The surface this nanobody covers is a mostly helical patch on a putative acyl carrier protein from bacteria, where exposed leucines lie among polar and charged side chains.

Target sequence: MANIESTIKHILVDDLFITVPPSEIGLDDGFRDVLGLDSLGFTELRTQCEYLFGITISDEDFVPEHFSSVRTLTQLVSLRQAALTDEAGVQ

Starting nanobody sequence: QVQLQESGGGLVQAGGSLRLSCAASGSISTTALVGWYRQAPGKQREFVAISLGSTAIYAGSVKGRFTISRDNAKNTVYLQMNSLEPEDTAVYYCNVNDVDNDYWGQGTQVTVSA

A model of the two together, with the target as the first chain:
């Protein structure tokens, strides 16, 4: 799988139809203020991240602190993937 | 470039406490993942505690005994370790990740004697 940042950018373009190419999406571009996501866009972004990264994003995670930009969402995904390593009982 | 330096490790009897410190040479972004990992002899490095903003997660084996915290004024991350057990013996590493960069300290040895 491509890295987390790249995958999120492709979700934005391919599933949420952001009109710029992934390479032009800045890490700190606001999802709402710059990229124009609405409430349906945020919900789809959550769902696609859960599916593609194999994680659960709870209602407590689904807040502006984590869903501001590619940077903040990348960090949330990293946090939740680390939690799965502990649950999986890695050998 | 940010440099991380751990301190506070050492030898402690089971049931004891230690506080590890991780001093950063520059500011740690409030959006950075900060964490502690450990590696015991003959084992793979494992996560101990990671925080992101107001959220912190802990490995199941340390939950309730260890607490991660930070002091932004001092650019320092802490790991308070209580009720230490011999199984906690490892080299402990500090990590800061801000997406652009992944910084690691050199590690500090913690040894818990029976």
């Amino acid at each position: 799988m491509a890295n987390i940042e790249s995958t999120i950018k492709h979700i934005l373009v391919d599933d949420l139809f952001i009109t710029v190419p992934p390479s032009e999406i800045g890490l700190d571009d606001g999802f709402r203020d710059v990229l124009g996501l609405d409430s349906l866009g945020f919900t789809e972004l959550r769902t696609q991240c859960e599916y593609l990264f194999g994680i659960t994003i709870s209602d407590e995670d689904f807040v502006p602190e984590h869903f501001s930009s590619v940077r903040t969402l990348t960090q949330l995904v990293s946090l939740r993937q680390a939690a799965l390593t502990d649950e999986a009982g890695v050998q | 470039q940010v440099q991380l330096q751990e301190s506070g490790g050492g030898l402690v009897q089971a049931g004891g406490s230690l506080r590890l410190s991780c001093a950063a040479s520059g500011s740690i972004s409030t959006t950075a993942l900060v964490g502690w990992y450990r590696q015991a002899p003959g084992k793979q490095r494992e996560f101990v505690a990671i925080s992101l903003g107001s959220t912190a997660i802990y490995a199941g084996s340390v939950k309730g005994r260890f607490t991660i915290s930070r002091d932004n004024a001092k650019n320092t991350v802490y790991l308070q370790m209580n009720s230490l057990e011999p199984e906690d013996t490892a080299v402990y590493y500090c990590n800061v990740n801000d997406v652009d960069n992944d910084y690691w300290g050199q590690g500090t040895q913690v040894t818990v004697s029976a």

All structures and changes in binding here are computed, not measured. Numbering runs sequentially along each chain and follows no antibody scheme.

At the start, the binder's Leu33 in CDR1 and Ile50, Leu52, Thr55 and Ile57 in CDR2 gather around target Leu79. The backbones of binder Thr31 and Asn97 hydrogen-bond to target Gln75, and binder Asp100 forms a salt bridge with target Arg71. Each design makes swaps in the parent sequence, meaning the best nanobody so far.

Is the Thr31Asn/Asp100Val design predicted to bind the target more strongly? No, it appears to bind far more weakly, and the parent sequence stays. No reliable binding arrangement emerges, so the new contacts are unknown. Valine in CDR3 cannot keep the salt bridge to target Arg71, and asparagine might disturb the CDR1 backbone beside target Gln75, but their effects cannot be separated.

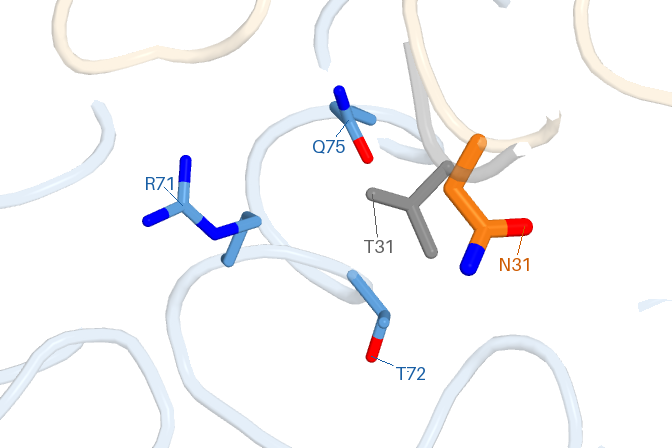
Thr31Asn near target Arg71, Thr72 and Gln75, with the old side chain gray, the new one orange and target residues blue. Throughout, dashed lines are the polar contacts of just the one model drawn; the description keeps to bonds found in a majority of the models.

Would ordering Ile50Leu/Ile57Val give me a better binder than I have now? Yes, a better binder is predicted, and it becomes the parent sequence. Both CDR2 positions still rest against target Leu79, though the shorter valine gives up target Ala83, which binder Phe47 now meets. Binder Ser54 and Thr55 gain hydrogen bonds to target Glu65 and His66 respectively, while binder Leu52 leaves target Leu79. Together, these conservative swaps may let the loop settle better while staying hydrophobic.

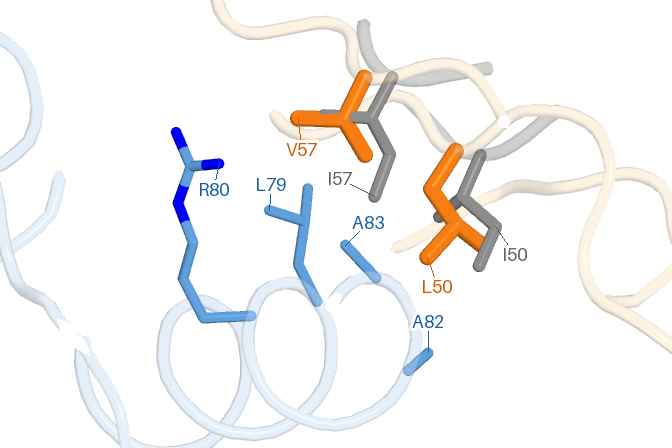
Ile50Leu/Ile57Val with target Leu79, Arg80, Ala82 and Ala83.

Where does Thr31Leu/Leu52Gln land relative to the parent sequence? Far below it in predicted binding, so it is dropped. Binder Leu52 had lain against target His66, Gln75 and Leu76, and binder Thr31 had bonded to that glutamine, but this design cannot be placed with confidence. A polar amide probably suits the leucine's niche poorly, although the CDR1 swap may contribute.

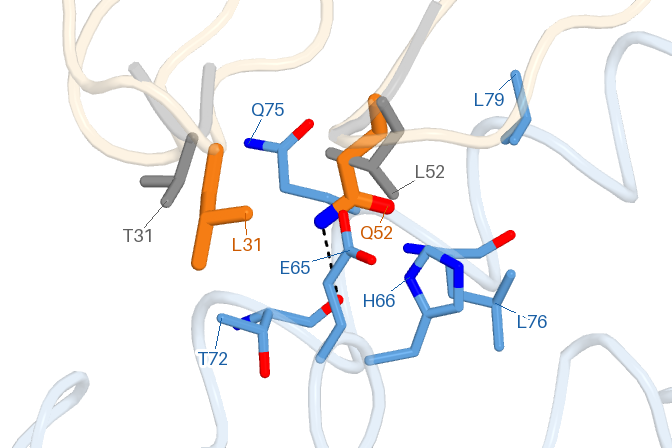
Thr31Leu/Leu52Gln with target His66, Thr72, Gln75 and Leu76.

Is binding to the target lower or higher after Leu50Tyr? Much lower in the prediction, so leucine stays. The tyrosine keeps target Leu79 and reaches target Ala82, while binder Val57 gains target Ala83 and binder Ser54 loses a hydrogen bond to target Glu65. These contacts do not readily explain so large a drop, though the bulky ring may fit poorly where aliphatic side chains sit comfortably.

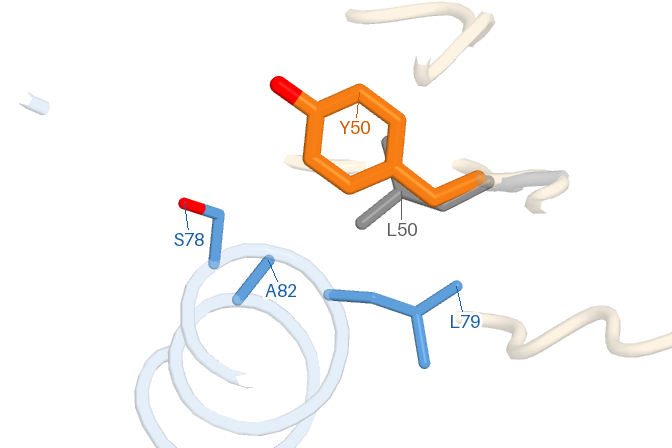
Leu50Tyr beside target Ser78, Leu79 and Ala82.

How does Leu50Arg/Val57Thr change affinity for the target? It is predicted to lower it sharply, and neither swap is kept. Both original side chains touched target Leu79, whereas the new design has no dependable modelled complex. Bringing a charge and a hydroxyl up to that leucine plausibly spoils a hydrophobic contact.

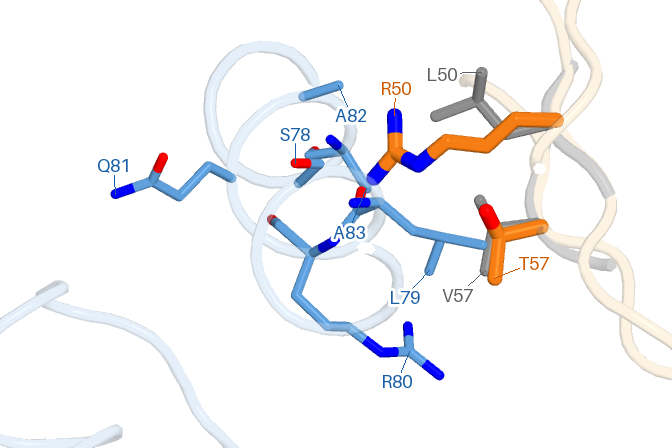
Leu50Arg/Val57Thr laid onto the earlier design's pose, near target Ser78, Leu79, Ala82 and Ala83.

Does the Tyr58His design lose affinity for the target? No, predicted affinity is preserved, but without a gain the parent sequence stays. Neither ring makes lasting contact with the target from this CDR2 position, which probably explains the indifference.

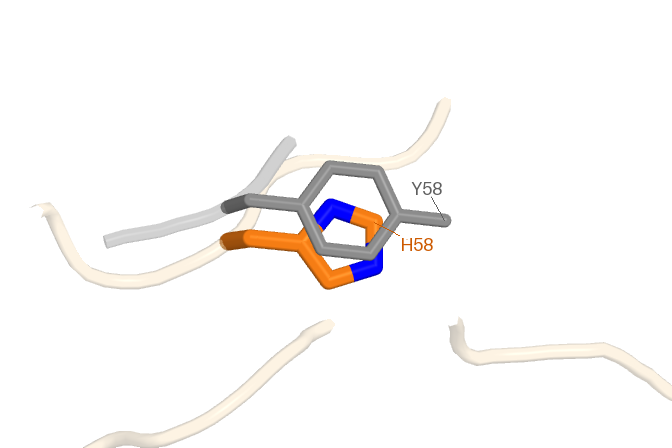
Tyr58His, with no target residue close enough to be drawn.

Is the Gly53Leu/Val57Tyr design predicted to bind the target more strongly? No, it appears to bind much more weakly and is set aside. In CDR2, Gly53 only grazed target Glu65, whereas leucine lies against it and target His66. Binder Tyr57 keeps target Leu79 and adds a hydrogen bond to target Asp61, while binder Ser54 loses its backbone bond to target Glu65. Added contacts evidently need not help, and this pair alone cannot show which swap is costly.

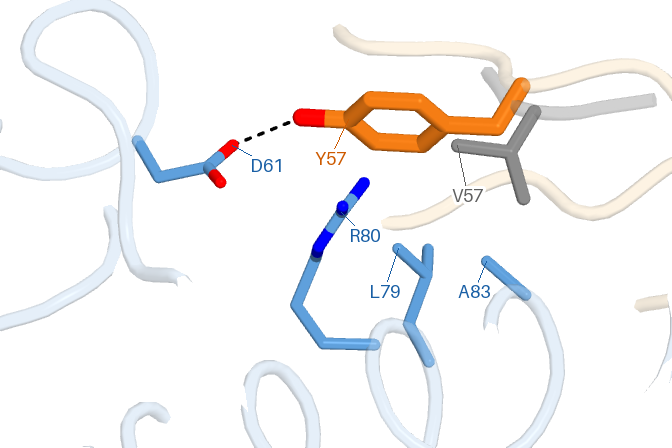
Val57Tyr with target Asp61, Leu79, Arg80 and Ala83.

Would ordering Thr55Phe give me a better binder than I have now? No, an equivalent binder is expected, so the parent sequence is unchanged. The CDR2 ring gives up threonine's hydrogen bond to target His66 and spreads over target Glu60, Asp61, His66, Leu76 and Leu79. Nearby packing shifts, and binder Ser54 stops hydrogen-bonding to target Glu65. The broader packing may roughly offset the lost polar contacts.

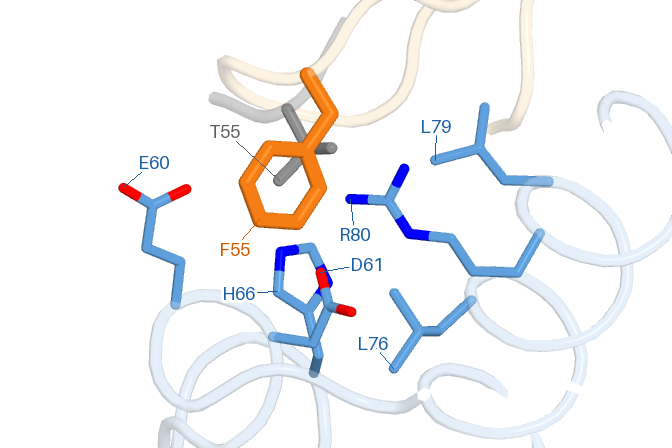
Thr55Phe with target Glu60, Asp61, His66, Leu76 and Leu79.

Where does Leu52Phe/Thr55Leu land relative to the parent sequence? Above it in predicted binding, and both swaps carry forward. Binder Phe52 retains target His66, Gln75 and Leu76 and extends to target Thr72. Binder Leu55 stays on target Leu79 and now leans against target His66 in place of hydrogen-bonding to it. Binder Ser54 loses its bonds to target Glu65, so fuller nonpolar packing by the pair seems to outweigh that loss.

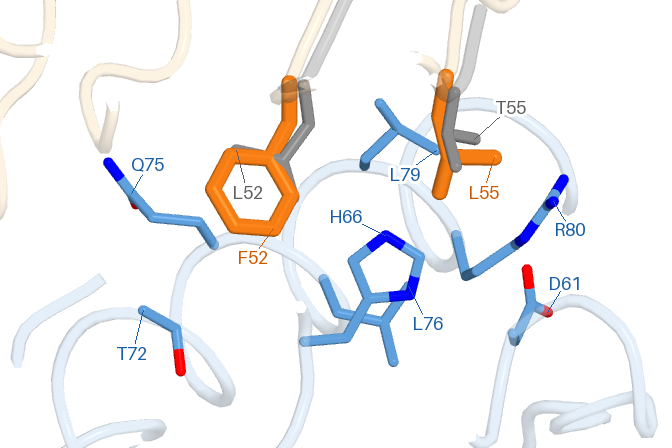
Leu52Phe/Thr55Leu with target His66, Thr72, Gln75, Leu76 and Leu79.

Is binding lower or higher after Phe52Tyr/Leu55Phe? Lower, as computed, so the parent sequence stands. Binder Tyr52 exchanges packing against target Thr72 for a hydrogen bond to its backbone and also touches target Leu79. Binder Phe55 adds target Glu60, Asp61 and Leu76, but binder Leu50 comes off target Leu79. The larger side chains may together ease Leu50 away, at a cost the new bond does not repay.

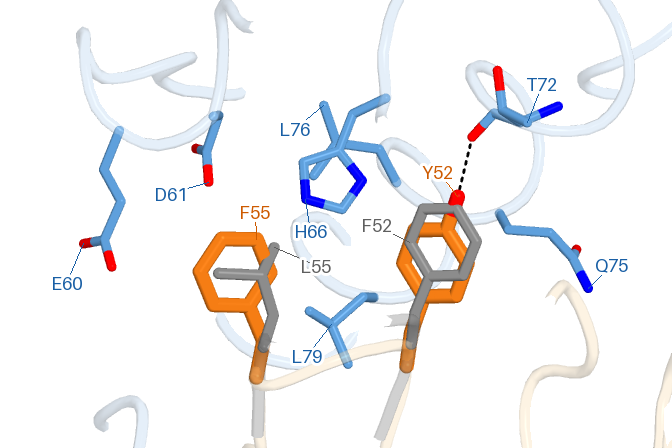
Phe52Tyr/Leu55Phe with target Glu60, Asp61, His66, Thr72 and Leu79.

How does Ser51Thr/Ser54Asp change affinity for the target? It is predicted to lower it greatly, and both serines stay. In CDR2, Ser51 only brushed target Leu79 and Ser54 had no persistent partner, yet the new design finds no convincing position on the target. The contacts leave this unexplained. Aspartate might be repelled by target Glu65, or the branched threonine might distort the loop.

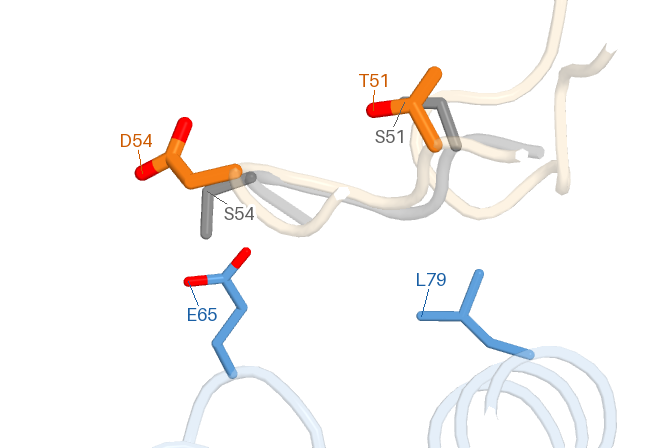
Ser51Thr/Ser54Asp with target Glu65 and Leu79.

Does the Gly53Leu design lose affinity for the target? No, it gains predicted affinity and becomes the parent sequence. Glycine made no stable contact here, while leucine rests against target Glu65, presumably along the nonpolar part of that side chain, and leaves other contacts intact. This suggests that Val57Tyr was the liability when paired with this swap earlier, although the surrounding loop has since changed.

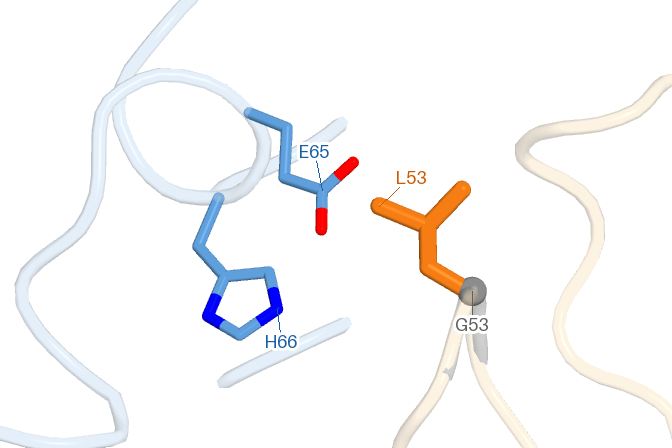
Gly53Leu beside target Glu65 and His66.

Is the Asp100Lys design predicted to bind the target more strongly? No, it appears comparable, and aspartate is retained. This CDR3 position loses its salt bridge to target Arg71, and the lysine lies against target Leu27 instead. Either the bridge is worth little or the new contact compensates, so its loss alone probably does not explain the Thr31Asn/Asp100Val result.

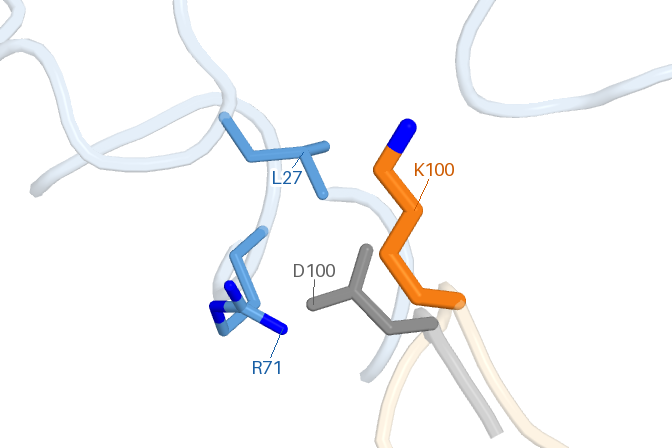
Asp100Lys with target Leu27 and Arg71.

Would ordering Thr31Ala/Phe52Gly give me a better binder than I have now? No, a far worse binder is predicted, and it is discarded. Binder Ala31 keeps the backbone bond to target Gln75 but loses threonine's contact with target Thr72. Binder Gly52 merely skims target Leu79, where the ring had covered target His66, Thr72, Gln75 and Leu76. Binder Leu33 gains target Gln75, yet the emptied niche probably dominates, though neither swap is tested alone.

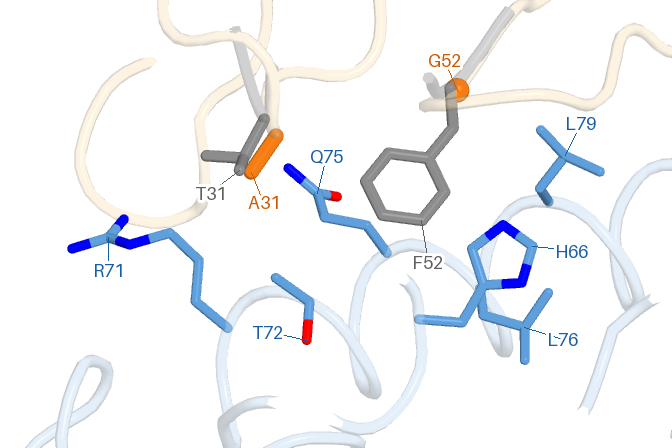
Thr31Ala/Phe52Gly with target His66, Thr72, Gln75, Leu76 and Leu79.

Where does Leu53Pro/Ser54Tyr land relative to the parent sequence? Far below it in modelled binding, so nothing carries forward. Binder Leu53 had touched target Glu65 while binder Ser54 was free of the target, and no trustworthy complex shows what replaces this. Proline restricts the backbone and tyrosine adds bulk, so either could reshape the CDR2 turn.

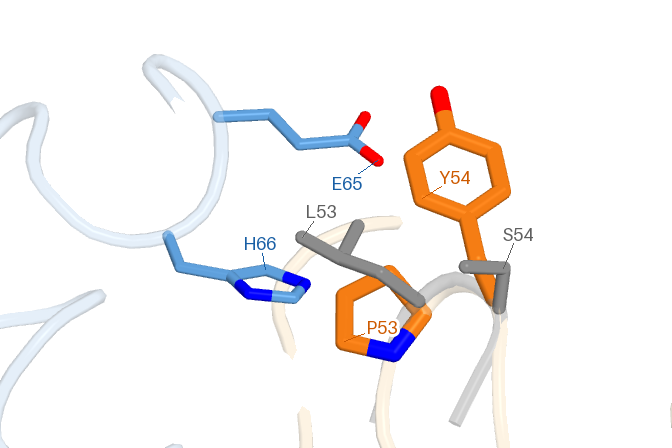
Leu53Pro/Ser54Tyr laid onto the earlier design's pose, near target Glu65 and His66.

Is binding lower or higher after Ser51Leu/Phe52Asn? Much lower by prediction, and the parent sequence holds. Binder Leu51, like the serine, hardly reaches target Leu79. Binder Asn52 makes only glancing contact with the surface the ring had covered, and binder Leu55 trades target His66 for target Arg80. A small polar side chain probably fills this niche poorly, although the swap at 51 may share the blame.

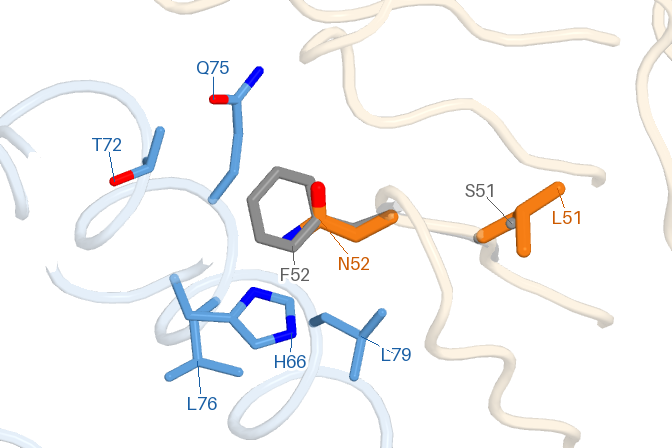
Ser51Leu/Phe52Asn with target His66, Thr72, Gln75, Leu76 and Leu79.

The best design overall carries Ile50Leu/Leu52Phe/Gly53Leu/Thr55Leu/Ile57Val and is predicted to bind far better than the starting nanobody.

Final sequence: QVQLQESGGGLVQAGGSLRLSCAASGSISTTALVGWYRQAPGKQREFVALSFLSLAVYAGSVKGRFTISRDNAKNTVYLQMNSLEPEDTAVYYCNVNDVDNDYWGQGTQVTVSA

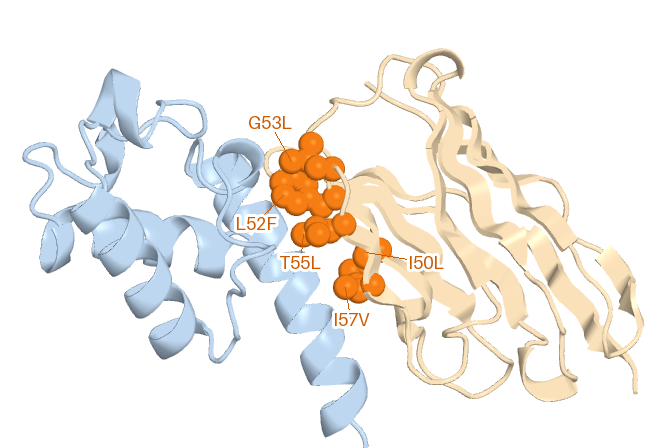
The final complex, with the target pale blue, the binder pale orange and side chains that differ from the start as orange spheres.

For this target, the predictions favor a hydrophobic CDR2 of carefully matched size. Binder Leu50, Leu55 and Val57 join Leu33 around target Leu79, binder Phe52 fills the niche formed by target His66, Thr72, Gln75 and Leu76, and binder Leu53 covers target Glu65. Only Gly53Leu shows its benefit alone, as the other gains come in pairs. Around this core, the binder keeps backbone hydrogen bonds to target Arg71, Gln75 and Asp86, along with packing from its own Phe47 and Val99. Histidine at binder position 58, lysine at 100 and phenylalanine in place of Thr55 are tolerated without gain.

The predictions disfavor tyrosine at binder position 50 most directly. From paired swaps, they also argue against arginine at 50, tyrosine or threonine at 57, glycine or an amide at 52, and enlarging Phe52 and Leu55 together. Every design that alters binder Thr31, Ser51 or Ser54, including the one with proline at 53, fares far worse, though always with another swap present. Overall, they favor well-fitted nonpolar packing over extra bulk or extra hydrogen bonds.